Scientist: The target is a bacterial CENP-V/GFA domain-containing protein: MDKDIIHKGGCGCGAVRFEAYGEPTRTVVCHCRYCQTRTGSAFGANVYFADEKVQFSGEMKTYVFTNNADRSFTNWFCPTCATTVAWAVELRPGWTGIAMGAFDPPTFWATPDAEIFCRSRAPFIETTSADQDETSGYYDPKHAERDGLQLD

The starting binder is a nanobody: QVQLVETGGGLVQPGGSLRLSCTASGFTFSTYSMHWVRQAPGKGLEWLSGISSIQGPPFYADSVKGRFTISRDNAKNTLYLQMNSLQPDDTAVYFCAKLDPDSWDLTFAYWGQGTQVTVSS

The predicted pose of the binder on its target:
């Protein structure tokens, strides 16, 4: 690791910490219904690094969500304070998405490269990314959307 | 310096099973995601499966989901692919591979020499 910048962060209680090295490969804001429900916020935002560029300490648990297109999403969260620190998507194997809000200050140093699932963007959010999709390039739903939550 | 050596290929009848192994050296195996790809005669590379360095479920291409199982043994620097319900369309050279960390797609920086799998009566 003769690369330069170390980005540090962790969960809200400090039990889980991480270091991410160098420049991220991609930063994505997702407005899909699952990202809204899993974060309790208007969108999910993840900063993606190749797995070898990220080191975690502390115990984490996983939860796997399978969407309407039969694609899986793995969440890593602190079992003590419930902060989701990282996740991985089935179609990007070998990359870890660090939760953007989990970085130590200055927290929001990364600029989003893309916004996806803009069809469910909250009405009080304005998007600034040039690369925007109503869903995503890989969204091919196999099942009806659920009543109520309408998870994608 | 990076070396990946695949073994375990061979001739098998349709419906049969094989287990492939890939022994790695020249890098810290436990910190990298590892992948299996194949190349059928006259075709390009097809990604099959990947397993993260971070604990979590493996990933599979739709063409092999439910039939193939990837695993790793970090103590032995070895990657495995258990292949069940093999069909003639699975005939290919199989490679284990290491991703290009600067790519946002399934681009591989290193792969081995491969091991031939032939599914035929």
């Amino acid at each position: 690791m003769d690369k330069d910048i170390i980005h540090k962060g962790g969960c809200g209680c400090g039990a889980v910490r991480f270091e991410a090295y160098g420049e991220p490969t991609r930063t994505v804001v997702c407005h899909c219904r699952y990202c809204q429900t899993r974060t309790g916020s208007a969108f999910g935002a993840n900063v993606y690094f190749a797995d070898e560029k990220v080191q975690f300490s502390g115990e984490m648990k996983t939860y796997v969500f399978t969407n309407n297109a039969d694609r899986s999403f793995t969440n890593w969260f602190c079992p003590t304070c419930a902060t989701t620190v990282a996740w991985a998507v089935e179609l990007r194997p070998g990359w870890t998405g660090i939760a953007m809000g989990a970085f130590d200050p200055p927290t929001f140093w990364a600029t989003p490269d893309a916004e996806i699932f803009c069809r469910s963007r909250a009405p009080f959010i304005e998007t600034t990314s040039a690369d925007q999709d109503e869903t995503s390039g890989y969204y091919d739903p196999k099942h009806a959307e659920r009543d109520g939550l309408q998870l994608d | 310096q990076v070396q990946l050596v695949e073994t375990g290929g061979g001739l098998v009848q349709p419906g049969g099973s094989l287990r492939l192994s890939c022994t790695a050296s020249g890098f810290t195996f436990s910190t990298y995601s590892m992948h299996w790809v194949r190349q059928a005669p006259g075709k390009g590379l097809e990604w099959l499966s990947g397993i993260s360095s971070i604990q979590g479920p493996p990933f599979y291409a739709d063409s092999v989901k439910g039939r193939f199982t990837i695993s790793r043994d970090n103590a032995k620097n070895t990657l495995y692919l258990q292949m069940n319900s093999l069909q003639p369309d699975d005939t290919a050279v199989y490679f284990c591979a290491k991703l290009d960390p600067d790519s946002w797609d399934l681009t591989f920086a290193y792969w081995g020499q491969g091991t031939q799998v032939t599914v035929s009566s």

With residues numbered sequentially along each chain, rather than by an antibody scheme, how does it sit?

Colleague: The structures are modelled, so every effect on binding is a prediction rather than a measurement. In the binder's CDR1, Tyr32 rests against target Glu52 and His35 against target Pro93. In CDR2, Ser52 hydrogen-bonds to target Asp51, while Ile54 meets target Phe56, Trp76 and Thr96. In CDR3, Trp104 lies among target Thr25, Arg26, Tyr48, Arg92 and Trp95. Binder Trp47, Phe59 and Leu106 also gather around target Pro93, and framework Lys65 forms a salt bridge with target Glu90.

Scientist: Does H35N, in CDR1, make the association less stable?

Colleague: Yes, it is predicted to become less stable. Binder His35 lies against target Pro93, whereas the asparagine variant cannot be placed reliably. A small amide may cover the proline less well than a histidine ring does.

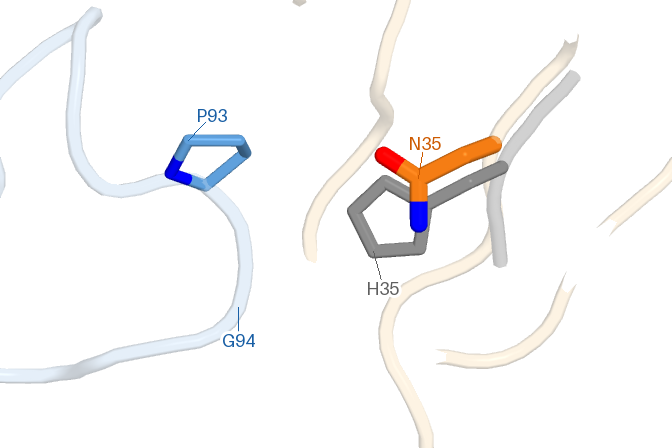
H35N beside target Pro93 and Gly94, with the old side chain gray, the new one orange and target residues blue. In every panel, a dashed line is a polar contact in that particular model; the description keeps to bonds found in a majority of the models.

Scientist: How does S33W, also in CDR1, fare against the starting design?

Colleague: It is predicted to fare worse. Binder Ser33 only grazes target Asp51 and Gly94, and with tryptophan no clear binding arrangement emerges. There is probably too little room for an indole.

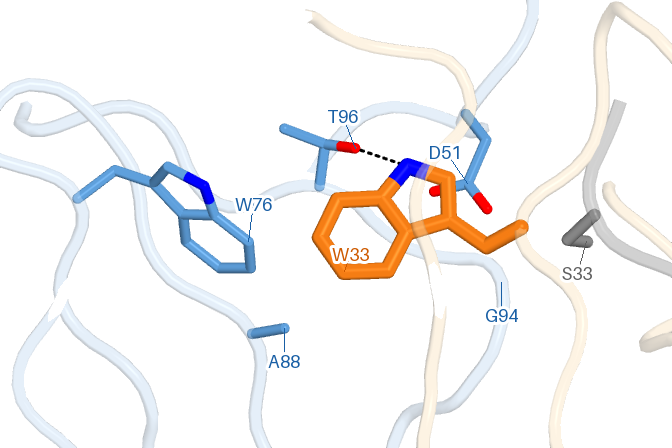
S33W with target Asp51, Trp76, Ala88, Gly94 and Thr96.

Scientist: Does P101A, in CDR3, disrupt the association?

Colleague: Yes, disruption is predicted. Binder Pro101 makes only glancing contact with target Thr25, Ala50, Glu52 and Trp95, and the variant's placement is uncertain, so contacts explain little. Proline restricts the backbone and may help shape this loop.

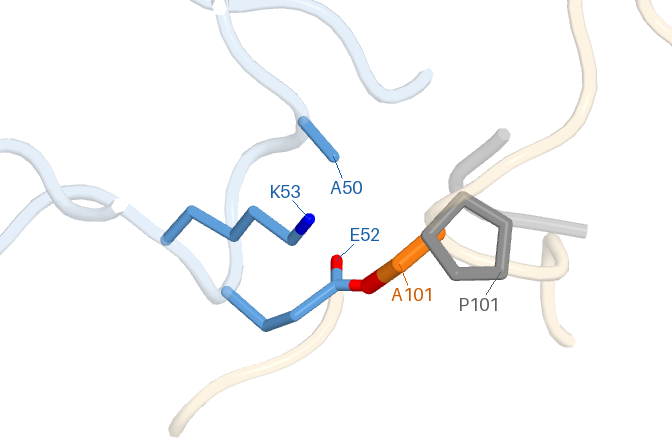
P101A near target Ala50, Glu52 and Lys53.

Scientist: Is Q55E, in CDR2, likely to strengthen binding?

Colleague: No, it is expected to weaken it. Binder Gln55 has a backbone hydrogen bond with target Trp76, while the variant has no dependable fit. Glutamate could in principle keep such a bond, so the cost may come from putting a charge beside a largely nonpolar patch.

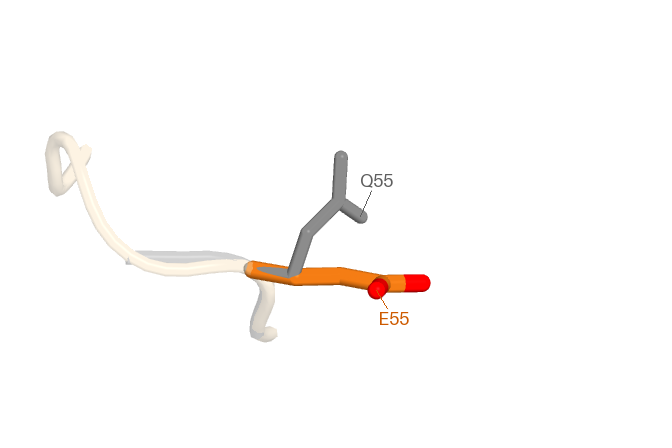
Q55E, with no target residue close enough to be drawn.

Scientist: Does W104D, in CDR3, strengthen the binder's hold?

Colleague: No, predicted binding gets weaker. Binder Trp104 touches target Thr25, Arg26, Tyr48, Arg92 and Trp95, with a backbone hydrogen bond to Arg92. The aspartate variant finds no convincing position. Despite the nearby arginines, a negative charge apparently cannot replace a broad aromatic surface.

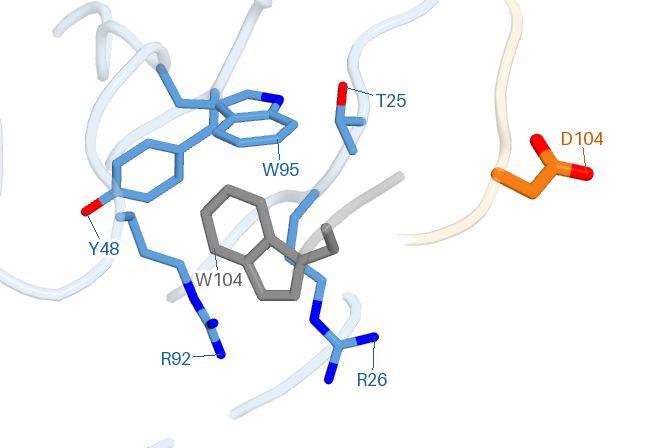
W104D laid onto the earlier design's pose, with target Thr25, Arg26, Tyr48, Arg92 and Trp95.

Scientist: Does T31K+Y32N+Q55M, spanning CDR1 and CDR2, make the association less stable?

Colleague: No, the modelled association becomes more stable, making this the best design so far. Where binder Thr31 only brushes target Asp51 and Glu52, Lys31 forms a backbone-to-backbone hydrogen bond with Glu52 and leans on the target's Gln55. Binder Asn32 retains the contact with Glu52. Binder Met55 keeps the backbone bond to target Trp76 and adds packing against that ring and target Met60, which suits a flexible, nonpolar side chain.

Elsewhere, binder Lys98 gains a salt bridge with target Glu52, and binder Ile54 and Pro101 settle against target Asp51 and Glu52, respectively. The substitutions arrive together, so none can take the credit alone.

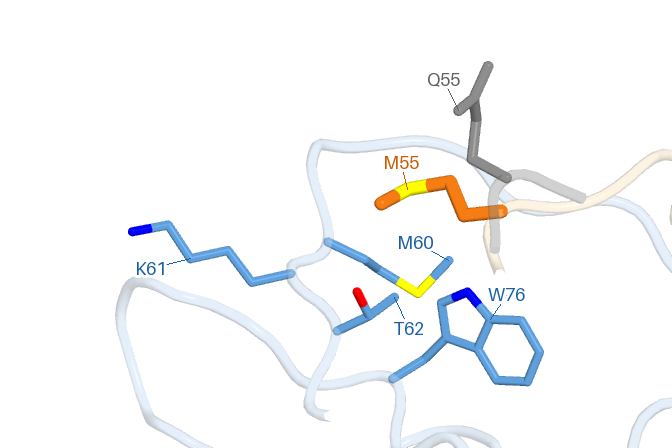
Q55M with target Met60, Lys61, Thr62 and Trp76.

Scientist: With those carried forward, how does W104Q fare?

Colleague: Far worse, by prediction. Binder Trp104's contacts around target Tyr48, Arg92 and Trp95 give way to an uncertain placement. Neutral glutamine loses ground as aspartate does, which points to the missing ring system more than to charge.

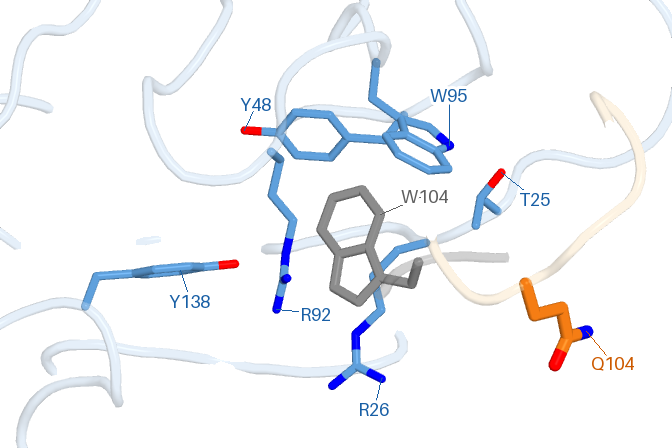
W104Q laid onto the earlier design's pose, with target Thr25, Arg26, Tyr48, Arg92, Trp95 and Tyr138.

Scientist: Does I54Y, in CDR2, disrupt the association?

Colleague: Yes, the computed association suffers. Like isoleucine, binder Tyr54 touches target Asp51 and Phe56. It adds a hydrogen bond to the backbone of target Val54, but binder Ser52 loses its bond to Asp51. The larger ring may shift the loop, costing more than the new bond returns.

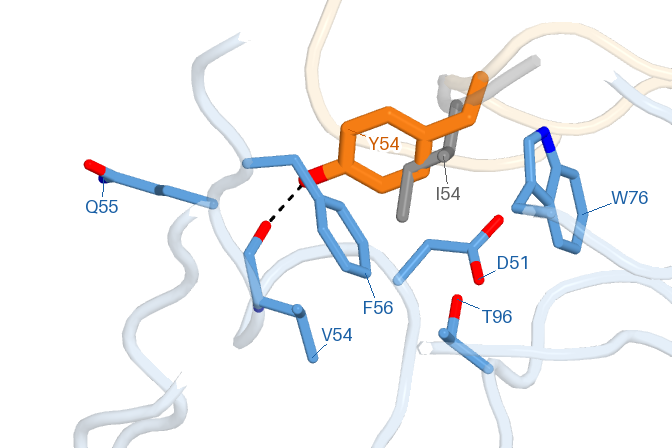
I54Y among target Asp51, Val54, Gln55, Phe56, Trp76 and Thr96.

Scientist: Is N32Y+M55F+P101E, which touches every CDR, likely to strengthen binding?

Colleague: No, it is predicted to weaken it greatly. In the best design so far, binder Asn32 and Pro101 contact target Glu52, Pro101 has a backbone hydrogen bond to target Thr25, and binder Met55 meets target Met60 and Trp76. The variant has no trustworthy placement. Glutamate might repel Glu52, or phenylalanine might fit poorly, but these effects cannot be separated.

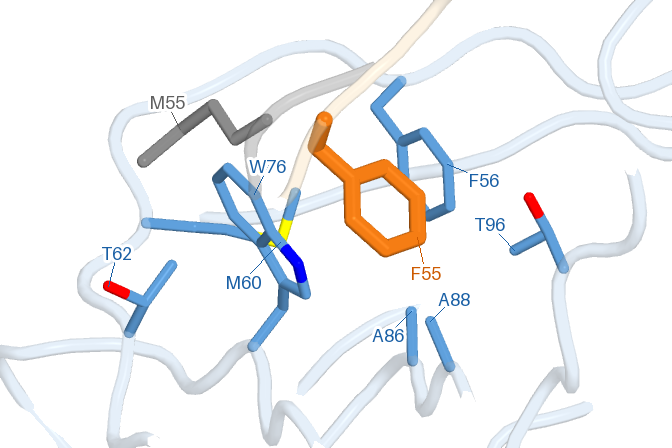
M55F with target Phe56, Met60, Thr62, Trp76 and their neighbours.

Scientist: Does N32Y+M55F+G56N strengthen the hold on the target?

Colleague: No, predicted binding gets much weaker. Binder Gly56 in CDR2 only skims target Thr74 and Trp76, and the variant's contacts cannot be assigned with confidence. Sharing N32Y+M55F with the previous variant makes that pair suspect, although losing glycine's backbone freedom could also matter.

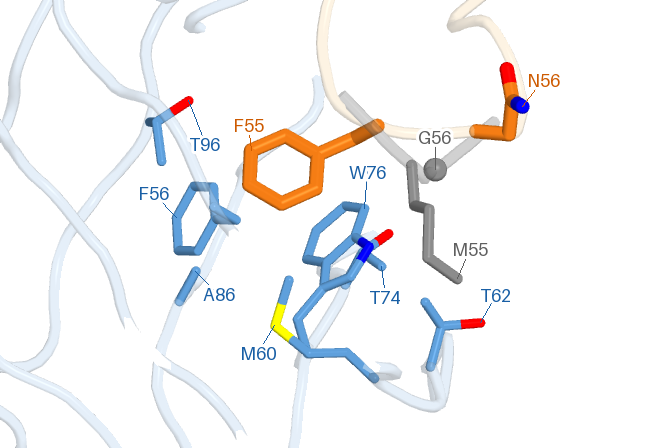
M55F+G56N with target Phe56, Met60, Thr74, Trp76 and their neighbours.

Scientist: Does P58A, in CDR2, make the association less stable?

Colleague: No, it is predicted to become far more stable, and this is now the best design so far. Neither proline nor alanine at binder position 58 touches the target consistently, so the effect is probably indirect, perhaps through a relaxed loop backbone. Binder Ser53 gains a backbone hydrogen bond to target Asp51, and binder Pro57 exchanges contact with target Val64 for Trp76. The gain comes despite a lost salt bridge between binder Asp102 and target Lys53.

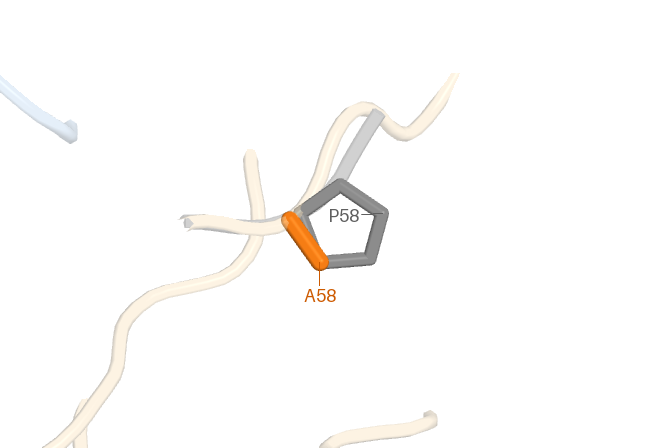
P58A, with no target residue near enough to be drawn.

Scientist: How does H35W compare with that design?

Colleague: It is predicted to fare far worse. Binder Trp35 still meets target Pro93, but binder Trp47 loses that contact, and binder Lys31 and Asn32 lose their interactions with target Glu52. New contacts, from binder Pro57 to target Ser72 and Glu90 and from binder Phe59 to target Leu91, suggest that the bulk shifts the interface. Given the asparagine result too, histidine seems well sized for this spot.

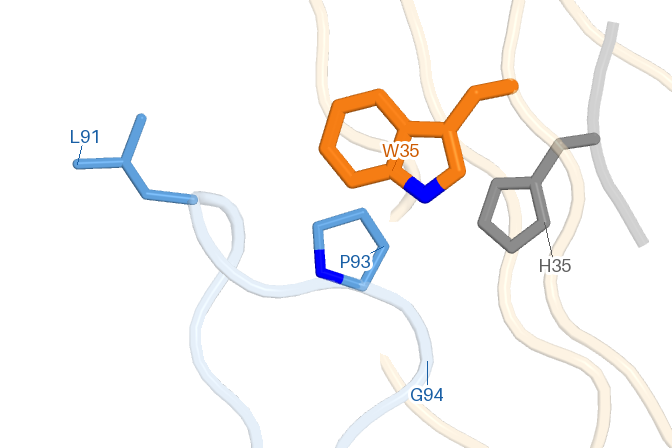
H35W beside target Leu91, Pro93 and Gly94.

Scientist: Does I54F disrupt the association?

Colleague: Yes, it is predicted to. Binder Phe54 keeps isoleucine's contacts with target Phe56 and Trp76 but not Asp51, and binder Pro101 loses its backbone bond to target Thr25. Binder Ser53 gains packing on Asp51, and binder Asp102 regains its salt bridge with target Lys53, evidently without compensating. As with tyrosine, a flat ring may be a poor shape here.

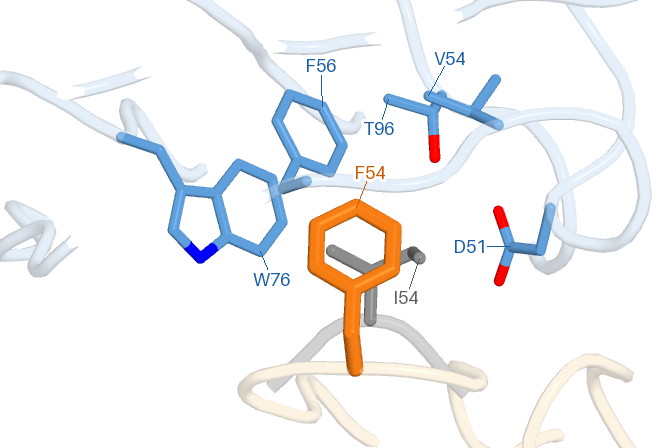
I54F among target Asp51, Val54, Phe56, Trp76 and Thr96.

Scientist: Does P57V, in CDR2, strengthen the binder's hold?

Colleague: Yes, it strengthens predicted binding and joins the best design so far. Binder Pro57 touches target Thr74 and Trp76, whereas Val57 touches only Thr74. Binder Asp62 is no longer close to the like-charged target Glu90, but binder Ser52 loses its bond to target Asp51, and binder Met55 leaves target Met60. These contacts do not clearly explain the gain, though reduced repulsion or a freer backbone may contribute.

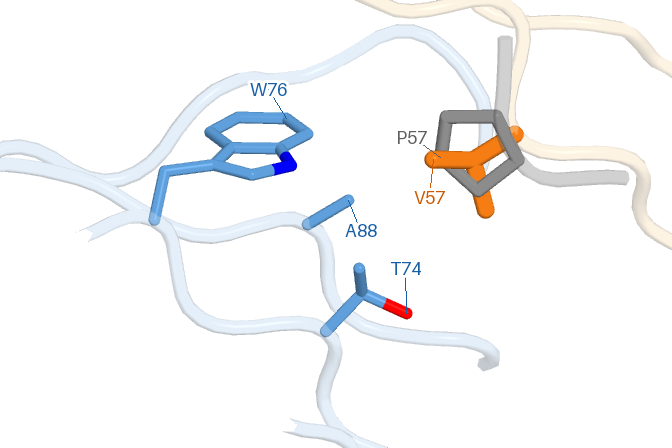
P57V near target Thr74, Trp76 and Ala88.

Scientist: On that background, is I54P likely to strengthen binding?

Colleague: No, weaker binding is expected. Binder Ile54 reaches target Phe56, Trp76 and Thr96, while proline reaches only Phe56, although binder Asp102 again pairs with target Lys53. Isoleucine appears to fill this site better than either compact proline or the larger aromatics.

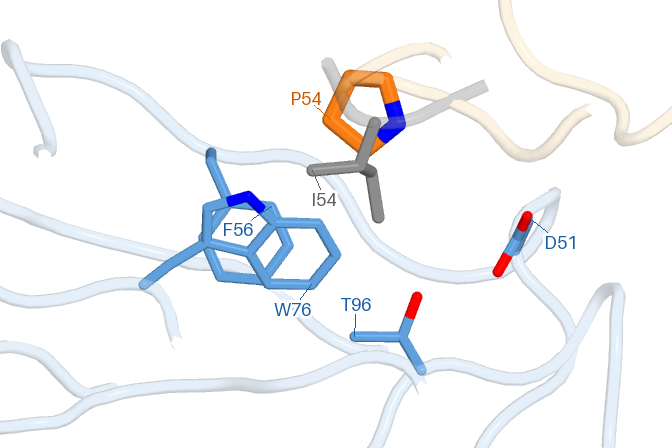
I54P with target Asp51, Phe56, Trp76 and Thr96.

Scientist: Does S103P, in CDR3, make the association less stable?

Colleague: Yes, far less stable in the prediction. Binder Ser103 has only marginal contact with target Thr25 and Trp95, and the variant settles into no reliable arrangement. Proline removes a backbone hydrogen-bond donor and constrains the chain, which might misplace the adjacent binder Trp104.

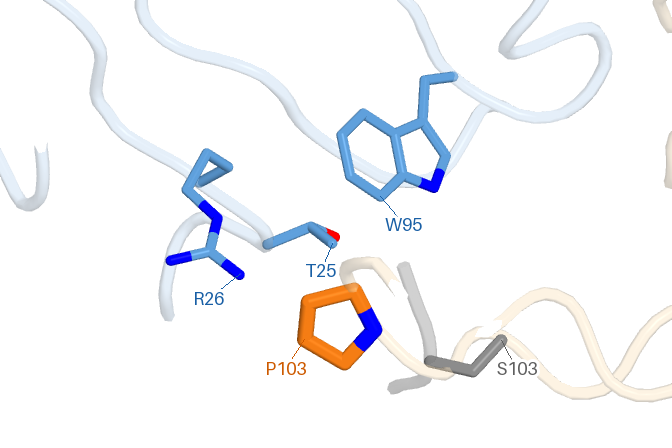
S103P near target Thr25, Arg26 and Trp95.

Scientist: How does K31H, in CDR1, fare against the best design so far?

Colleague: About equally in predicted binding, so Lys31 stays. Both residues make the backbone-to-backbone bond with target Glu52 and a hydrogen bond to the target's Gln55. Histidine adds packing on that glutamine, and binder Lys65 is no longer near the like-charged target Arg71, with no clear net benefit. A full positive charge at binder position 31 therefore seems dispensable.

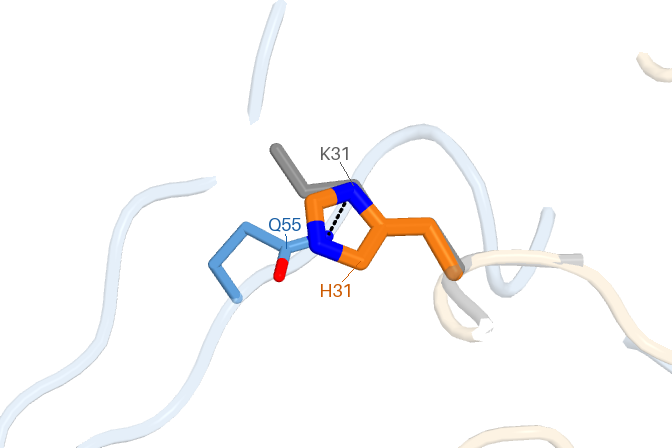
K31H beside target Gln55.

Scientist: Does S33N disrupt the association?

Colleague: Yes, severe disruption is predicted. Binder Ser33 now sits against target Asp51 and Gly94, and the asparagine variant cannot be positioned with confidence. Together with the tryptophan result, this suggests a tight space where even modest extra bulk is costly.

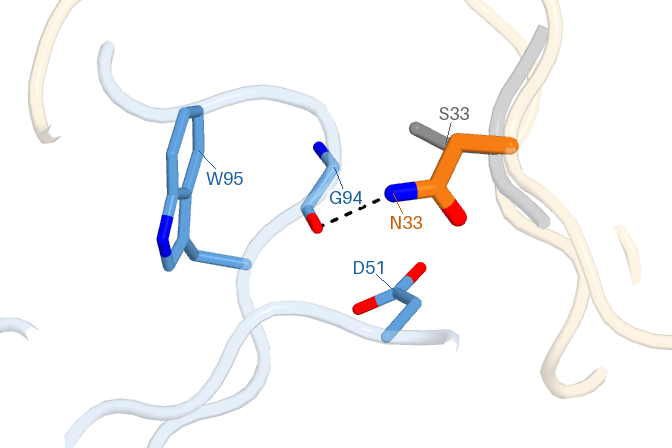
S33N with target Asp51, Gly94 and Trp95.

Scientist: Which design is best overall?

Colleague: The one carrying T31K+Y32N+Q55M+P57V+P58A, which has a confidently modelled interface and is predicted to bind far better than the start. Its sequence is: QVQLVETGGGLVQPGGSLRLSCTASGFTFSKNSMHWVRQAPGKGLEWLSGISSIMGVAFYADSVKGRFTISRDNAKNTLYLQMNSLQPDDTAVYFCAKLDPDSWDLTFAYWGQGTQVTVSS

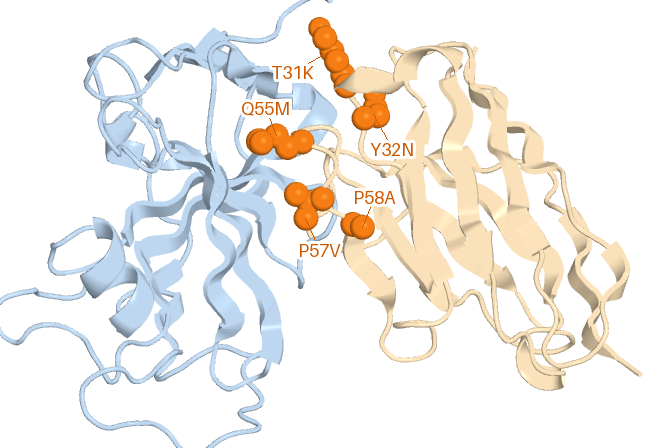
The whole final complex, with the target pale blue, the binder pale orange and side chains that differ from the start as orange spheres.

Scientist: What does this target want from a binder?

Colleague: The predictions favor tryptophan at binder position 104, spread across the target patch around Arg26, Tyr48, Arg92 and Trp95. They favor branched, nonpolar Ile54 against target Phe56, Trp76 and Thr96, and medium-sized His35 at target Pro93, alongside binder Trp47, Phe59 and Leu106. Binder Ser33 is best kept small beside target Asp51 and Gly94.

Target Glu52 is met by binder Asn32, Lys98, Pro101 and the backbone of position 31, where lysine and histidine serve similarly. Binder Met55 lies on target Trp76, though its benefit is seen only in combination. Proline depends on location: the predictions prefer valine and alanine at binder positions 57 and 58, yet favor keeping Pro101.

They argue against proline at binder positions 54 and 103, aromatics at 54, larger residues at 33, asparagine or tryptophan at 35, glutamate at 55, and smaller polar replacements for Trp104.